# Reshaping a minibinder against a Bacillota ATP-binding protein

The target was an ATP-binding protein from Bacillota.

Target sequence: METVSLVIPSDPKYVTTLRLVTASIARKMGFDIEAVDDLRVCVSEAVNYLFPFNDQIQVKFSEEEDRIVITIIAKAPFDDSKEGRLHRMIMESLLDGVEDREDGLVLSKGL

Starting binder: SEELLAAVKDFTRLIIALLKEKFKEEGNANYSEDELRQIVRDFLIEKLGEVPEEYVEILLEVAKHFQKEFNEHPEDFLQ

Predicted complex (target, then binder):
Amino acid sequence: METVSLVIPSDPKYVTTLRLVTASIARKMGFDIEAVDDLRVCVSEAVNYLFPFNDQIQVKFSEEEDRIVITIIAKAPFDDSKEGRLHRMIMESLLDGVEDREDGLVLSKGL
Amino acid sequence: SEELLAAVKDFTRLIIALLKEKFKEEGNANYSEDELRQIVRDFLIEKLGEVPEEYVEILLEVAKHFQKEFNEHPEDFLQ
């Protein structure tokens, strides 16, 4: 299984780059336009949530049995604020899986 | 409750889709909080025939958040 890895500074101008990479990979995997849009929203939600805690963020894309798996490697302290819960609710609404880790987040969606 | 959470998640997807179309059609995202609240209330009337205020507050926060993101990254939504 090939893995695509991207490291971006924690700067909003690179969120567009992340969204484009996400869209490209998801389209190559066969996700329809609605699912690609869901994934684009969720990667931006995830990194915007993580930006305050990190100077840079690493994002890995992989495929597991017709599922896209997006592994975000970053400091991910628990954030029980209204904003933190909102980011989480949005991602959980659009994805099949959102897994918290001490060192980041794992997002997943099936075809 | 679990039913409320599940319902809010379903509405979240639909309200995001609705807002994307409104923002694209108008070419900007300059709704006031009162205007966003009315959009959410109209949406809930359409889907439920009623306006549960706890849903309004949650979906309003989603709408405000998504409008902010659209303003920060408009090229991602206008393509």
């Amino acid at each position: 299984m090939e893995t695509v890895s991207l490291v971006i500074p924690s700067d909003p101008k690179y969120v567009t780059t992340l969204r484009l990479v996400t869209a490209s990979i998801a389209r190559k995997m066969g996700f329809d336009i609605e699912a690609v849009d869901d994934l684009r929203v969720c990667v931006s939600e995830a990194v915007n949530y993580l930006f305050p805690f990190n100077d840079q963020i690493q994002v890995k894309f992989s495929e597991e049995e017709d599922r896209i798996v997006i592994t975000i490697i970053a400091k991910a302290p628990f954030d029980d604020s209204k904003e933190g819960r909102l980011h989480r609710m949005i991602m959980e609404s659009l994805l099949d899986g959102v897994e918290d880790r001490e060192d980041g987040l794992v997002l997943s969606k099936g075809l | 409750s679990e039913e409320l959470l599940a319902a809010v998640k379903d509405f979240t997807r639909l309200i995001i889709a609705l807002l994307k179309e409104k923002f694209k059609e108008e070419g900007n995202a300059n709704y006031s909080e009162d205007e966003l609240r009315q959009i959410v209330r109209d949406f809930l009337i359409e889907k439920l025939g009623e306006v549960p205020e706890e849903y309004v507050e949650i979906l309003l926060e989603v709408a405000k958040h998504f409008q902010k993101e659209f303003n920060e990254h408009p090229e991602d939504f206008l393509q």

Nothing here was measured: all structures and outcomes are computed predictions.

## The middle of helix 1

The first mutant was K20N+F66M, and its predicted binding held about level. The binder's K20 had only grazed target D37 and V41, so N20 gave up little by making no steady contact. In helix 3, M66 rested on target V41 just as the phenylalanine had. The starting design remained the template.

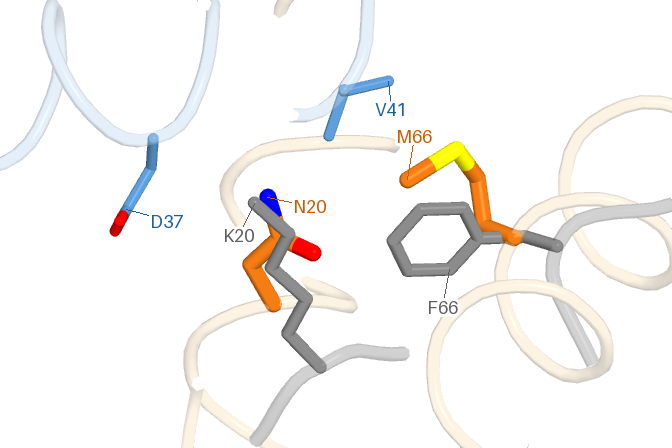
F66M and K20N near target D37 and V41, with old side chains gray, new ones orange and target residues blue. Only one of the repeated predictions is pictured each time, with dashes for its possible hydrogen bonds; the text follows the consensus of the predictions, so the two can differ.

Modelling placed K20R+S32T above the template, which it replaced. R20 lay against target D37 and formed a salt bridge with D38, while the binder's K24 gained one with D37. Loop position 32 had no steady contact either way, so the likelier cause was arginine, whose broad, charged tip suits neighbouring carboxylates.

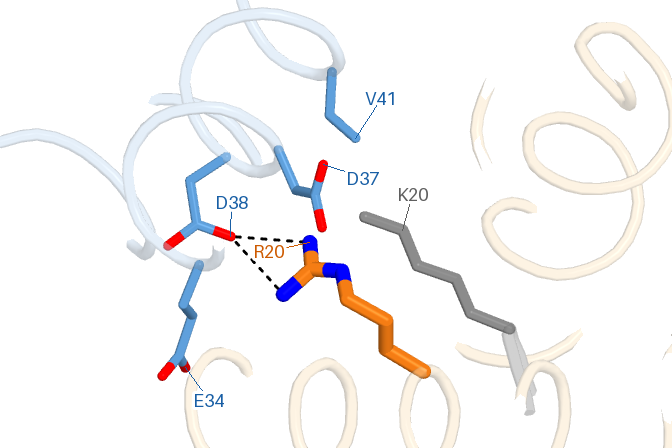
K20R with target E34, D37, D38 and V41.

## Helix 3, the tail and their helix 1 partners

The E61A+H73W change seemed to hurt predicted binding. A61 settled against target L86, which the glutamate had only brushed, and W73 in the binder's tail loop kept histidine's contacts with target V15 and R19. The contacts did not explain the decline.

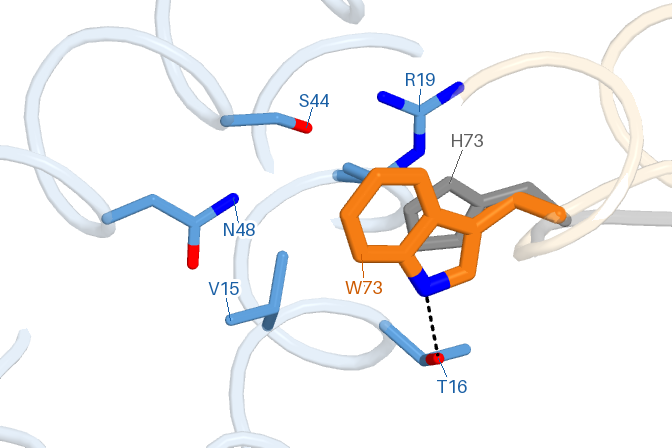
H73W with target V15, T16, R19, S44 and N48.

In the E72A+H73M mutant, predicted recognition was poorer than in the template. Position 72 had no steady contact before or after. M73 kept target R19 but let go of V15, and the binder's K24 lost its bridge to target D37. Histidine's compact ring may fit this spot better than a flexible chain.

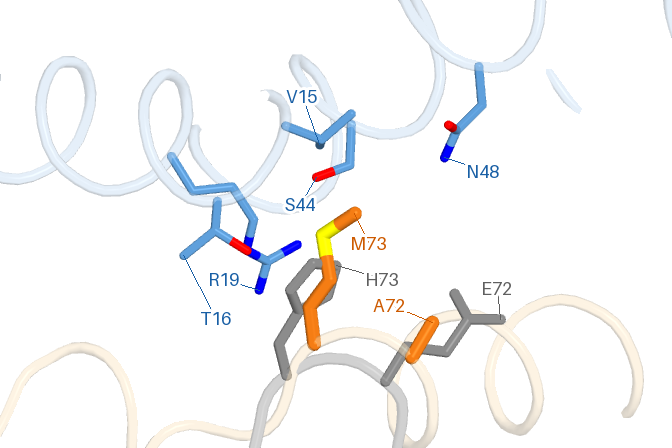
H73M and E72A with target V15, T16, R19, S44 and N48.

With K9M+E69K applied, modelled binding was sharply reduced. In helix 1, M9 kept target E92 but lost lysine's packing and backbone hydrogen bond with S93. In helix 3, E69 had made a salt bridge with target R19 and a hydrogen bond with S44, whereas K69 merely skimmed E45 and N48. Those bonds probably mattered more than relieving the repulsion between E69 and target E45.

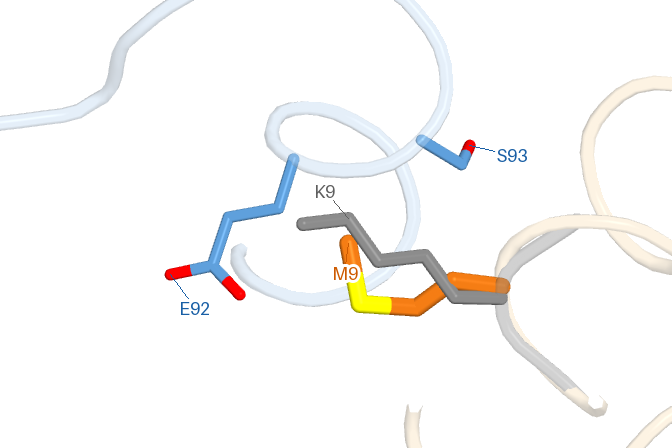
K9M with target E92 and S93.

All told, the K9N+H73W mutant was predicted to bind more weakly. The shorter N9 hydrogen-bonded to the backbone of target S93 but no longer covered E92. W73 added a contact with target S44, yet the binder's E69 lost its bridge to R19. Either substitution could have been responsible.

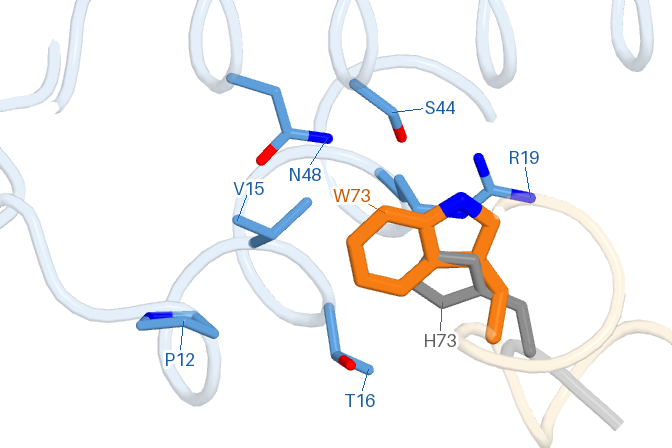
H73W with target P12, V15, T16, R19, S44 and N48.

Next came T12S+H65I, for which predicted binding worsened. Without threonine's methyl group, S12 in helix 1 scarcely reached target S93. H65 in helix 3 had hydrogen-bonded to target E45 while lying against L86 and I90, but isoleucine cannot make that bond and also lost L86. The binder shifted on the target, suggesting that one or both original residues helped seat it.

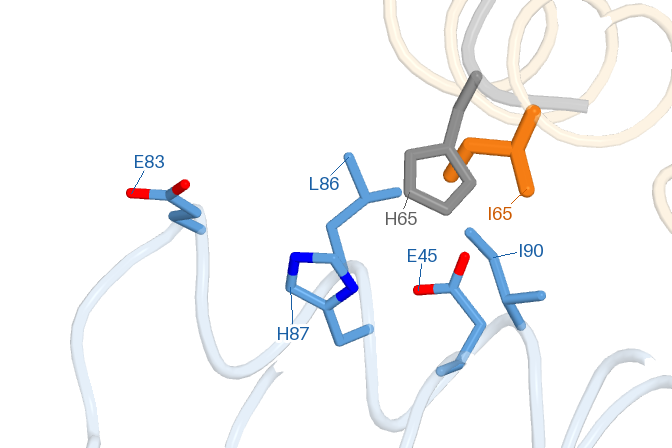
H65I with target E45, E83, L86, H87 and I90.

The prediction for A17N+E69A fell below the template. N17 in helix 1 only grazed target E34, as alanine had. A69 gave up the bonds to target R19 and S44 and gained nothing steady, again pointing to a need for the carboxylate.

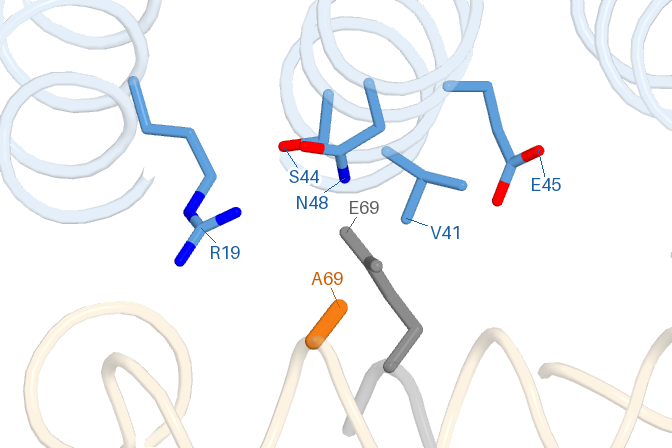
E69A with target R19, V41, S44, E45 and N48.

## Along the length of helix 1

A17I+K24I appeared to weaken modelled binding. I17 still hardly met target E34, and uncharged I24 lost the salt bridge to D37. The binder's R20 moved its bridge from target D38 to D37, while R13 picked up E34 and D38. This reshuffle apparently did not make up for the missing lysine.

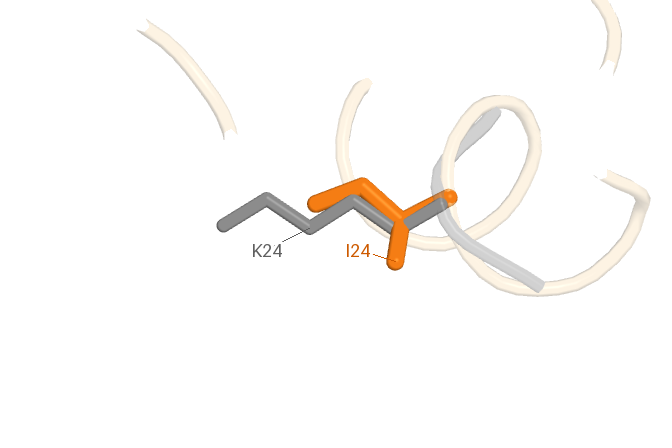
K24I, with the old binder laid onto the new pose and no target residue close enough to draw.

In the K9L+E72A mutant, predicted recognition improved, making it the new template. L9 gave up the backbone hydrogen bond to target S93 but kept its packing on E92 and S93 and added M89. Leucine's branched, nonpolar end plausibly suited that methionine, which neither M9 nor N9 had engaged. A72 again made no steady contact, so its earlier pairing with H73M had probably suffered from the change at 73.

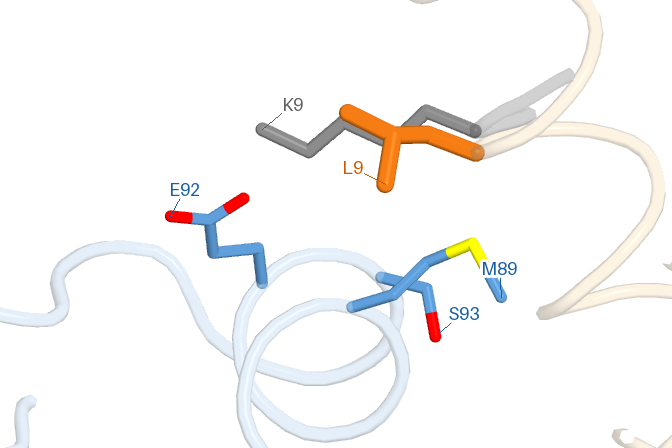
K9L with target M89, E92 and S93.

With L5Y+E21K applied, binding was predicted to be enhanced, and both substitutions were carried forward. L5 had made no steady contact, but the longer tyrosine lay against target E92 and hydrogen-bonded to it, as its hydroxyl is well suited to do. Position 21 stayed off the interface, although its charge reversal may have helped near an acidic surface.

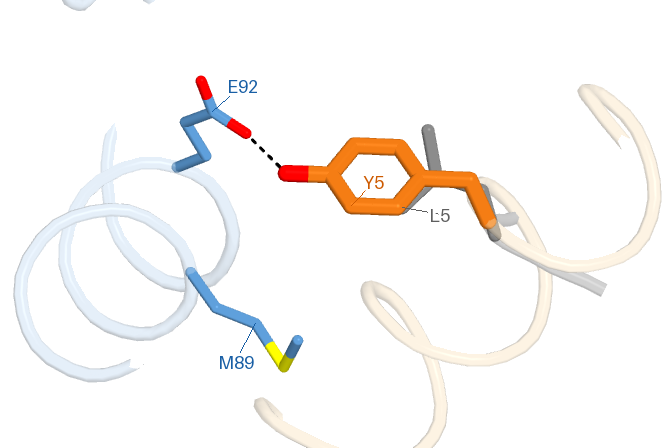
L5Y with target M89 and E92.

Overall, K24R+F77E was expected to bind more strongly, and it became the template. R24 kept the bridge to target D37 despite approaching the like-charged R40, and tail position 77 had no steady contact in either form. Nearby, the binder's E69 took over a bridge to target R19 from E75, which instead hydrogen-bonded to T16. The gain may have come from this rearrangement, and neither substitution could be credited alone.

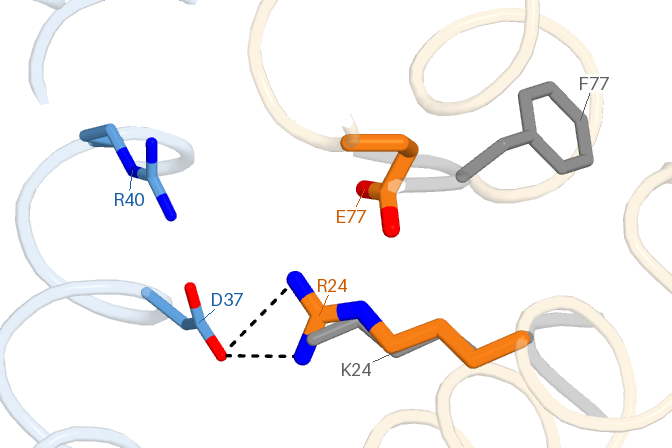
K24R and F77E with target D37 and R40.

For R13L+A17D, the prediction was much worse binding. R13 had stretched across target S93 and L94, which the shorter leucine hardly reached. D17 put a negative charge beside target E34 and D38. Lost packing and added repulsion probably compounded each other.

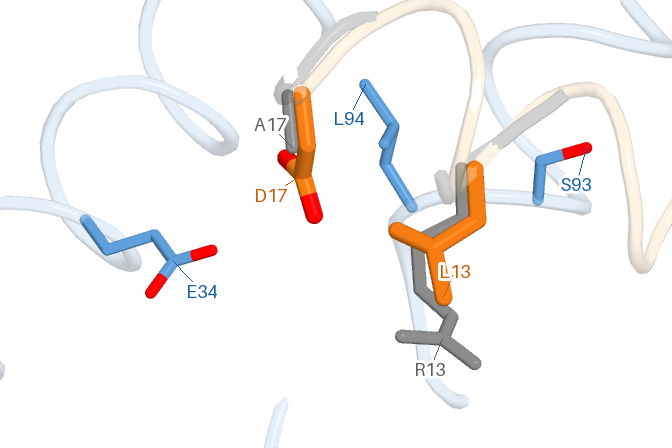
R13L and A17D with target E34, S93 and L94.

## Polar contacts across both helices

Modelling ranked Y5L+H65V below the template. Restoring leucine at position 5 removed the hydrogen bond to target E92. V65 kept the nonpolar contacts with target L86 and I90 but lost E45. Each substitution thus cost a bond to a glutamate, a plausible reason for the drop.

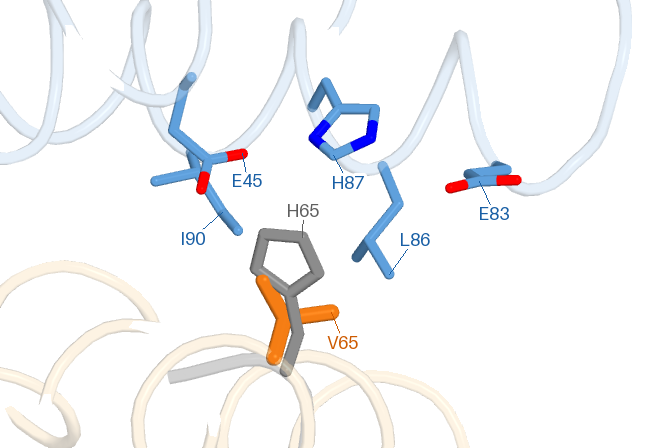
H65V with target E45, E83, L86, H87 and I90.

The H65K+E69A change seemed to hurt predicted binding badly. K65 formed salt bridges with target E45 and E83 and lay against L86, H87 and I90, while A69 again lost R19 and S44. The binder's L9, T12 and R13 also lost packing on target S93, I90 and L94, respectively. The new bridges apparently could not offset these losses.

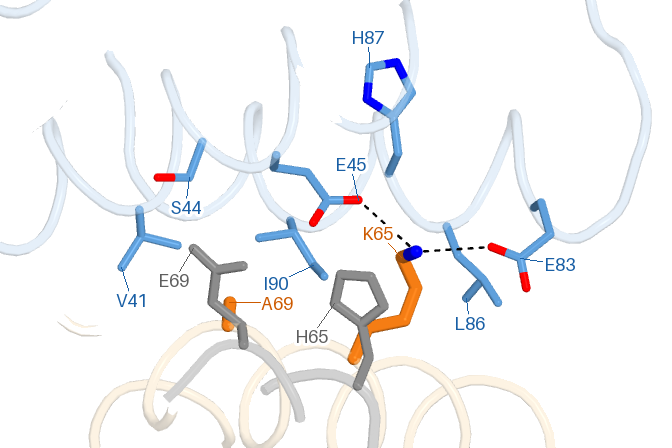
H65K and E69A with target V41, S44, E45, E83, L86, H87 and I90.

In the R20M+E75T mutant, modelled recognition was far poorer. M20 still lay against target D37 but had no charge to pair with D38. The shorter T75 lost the hydrogen bond to target T16, and the binder's E69 lost its bridge to R19. Packing alone seemed a poor replacement for these polar links.

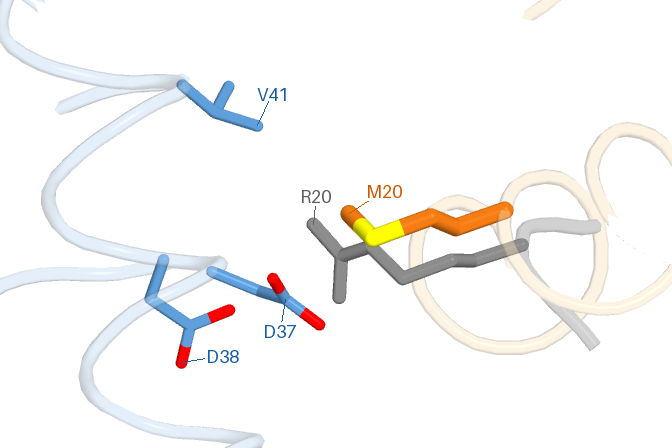
R20M with target D37, D38 and V41.

With R13Y+R24I applied, predicted binding was greatly reduced. Y13 preserved the packing on target S93 and L94, but I24 lost D37, and the tail lost bonds to target T16 and R19. Removing two positive charges near the target's acidic patch was a likely cause.

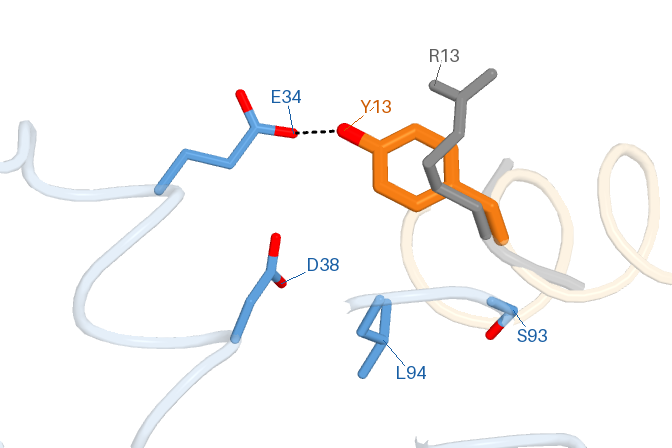
R13Y with target E34, D38, S93 and L94.

## What the target wants

The best design overall was the template that emerged from K24R+F77E, also carrying L5Y, K9L, K20R, E21K, S32T and E72A. It was predicted to bind far better than the starting design, with a confidently modelled interface.

Final binder: SEELYAAVLDFTRLIIALLRKKFREEGNANYTEDELRQIVRDFLIEKLGEVPEEYVEILLEVAKHFQKEFNAHPEDELQ

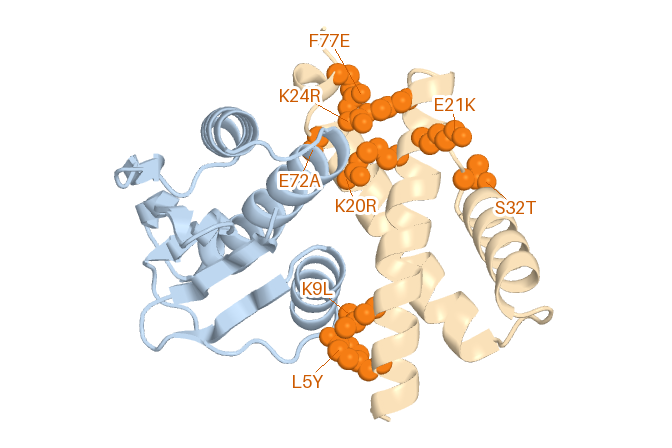
The final complex, with the target pale blue, the binder pale orange and side chains that differ from the start as orange spheres.

The predictions favored a helix 1 with two characters. Its early turns covered target M89 through L94, using tyrosine at 5 to bond with E92, leucine at 9 to reach M89, and further packing from V8, T12, R13 and I16. Its later turns needed positive charge, with arginines at 20 and 24 facing target D38 and D37.

In helix 3, the predictions favored histidine at 65, which combined a bond to target E45 with packing on L86 and I90, and glutamate at 69 for target R19 and S44. In the tail, H73 rested on target V15 and R19, while the acidic E75 and D76 engaged target T16, R19 and R40.

Since substitutions came in pairs, individual preferences remain inferences. The predictions argued against an acid at 17, uncharged replacements at 13 or 24, methionine at 20, and giving up H65, E69 or H73.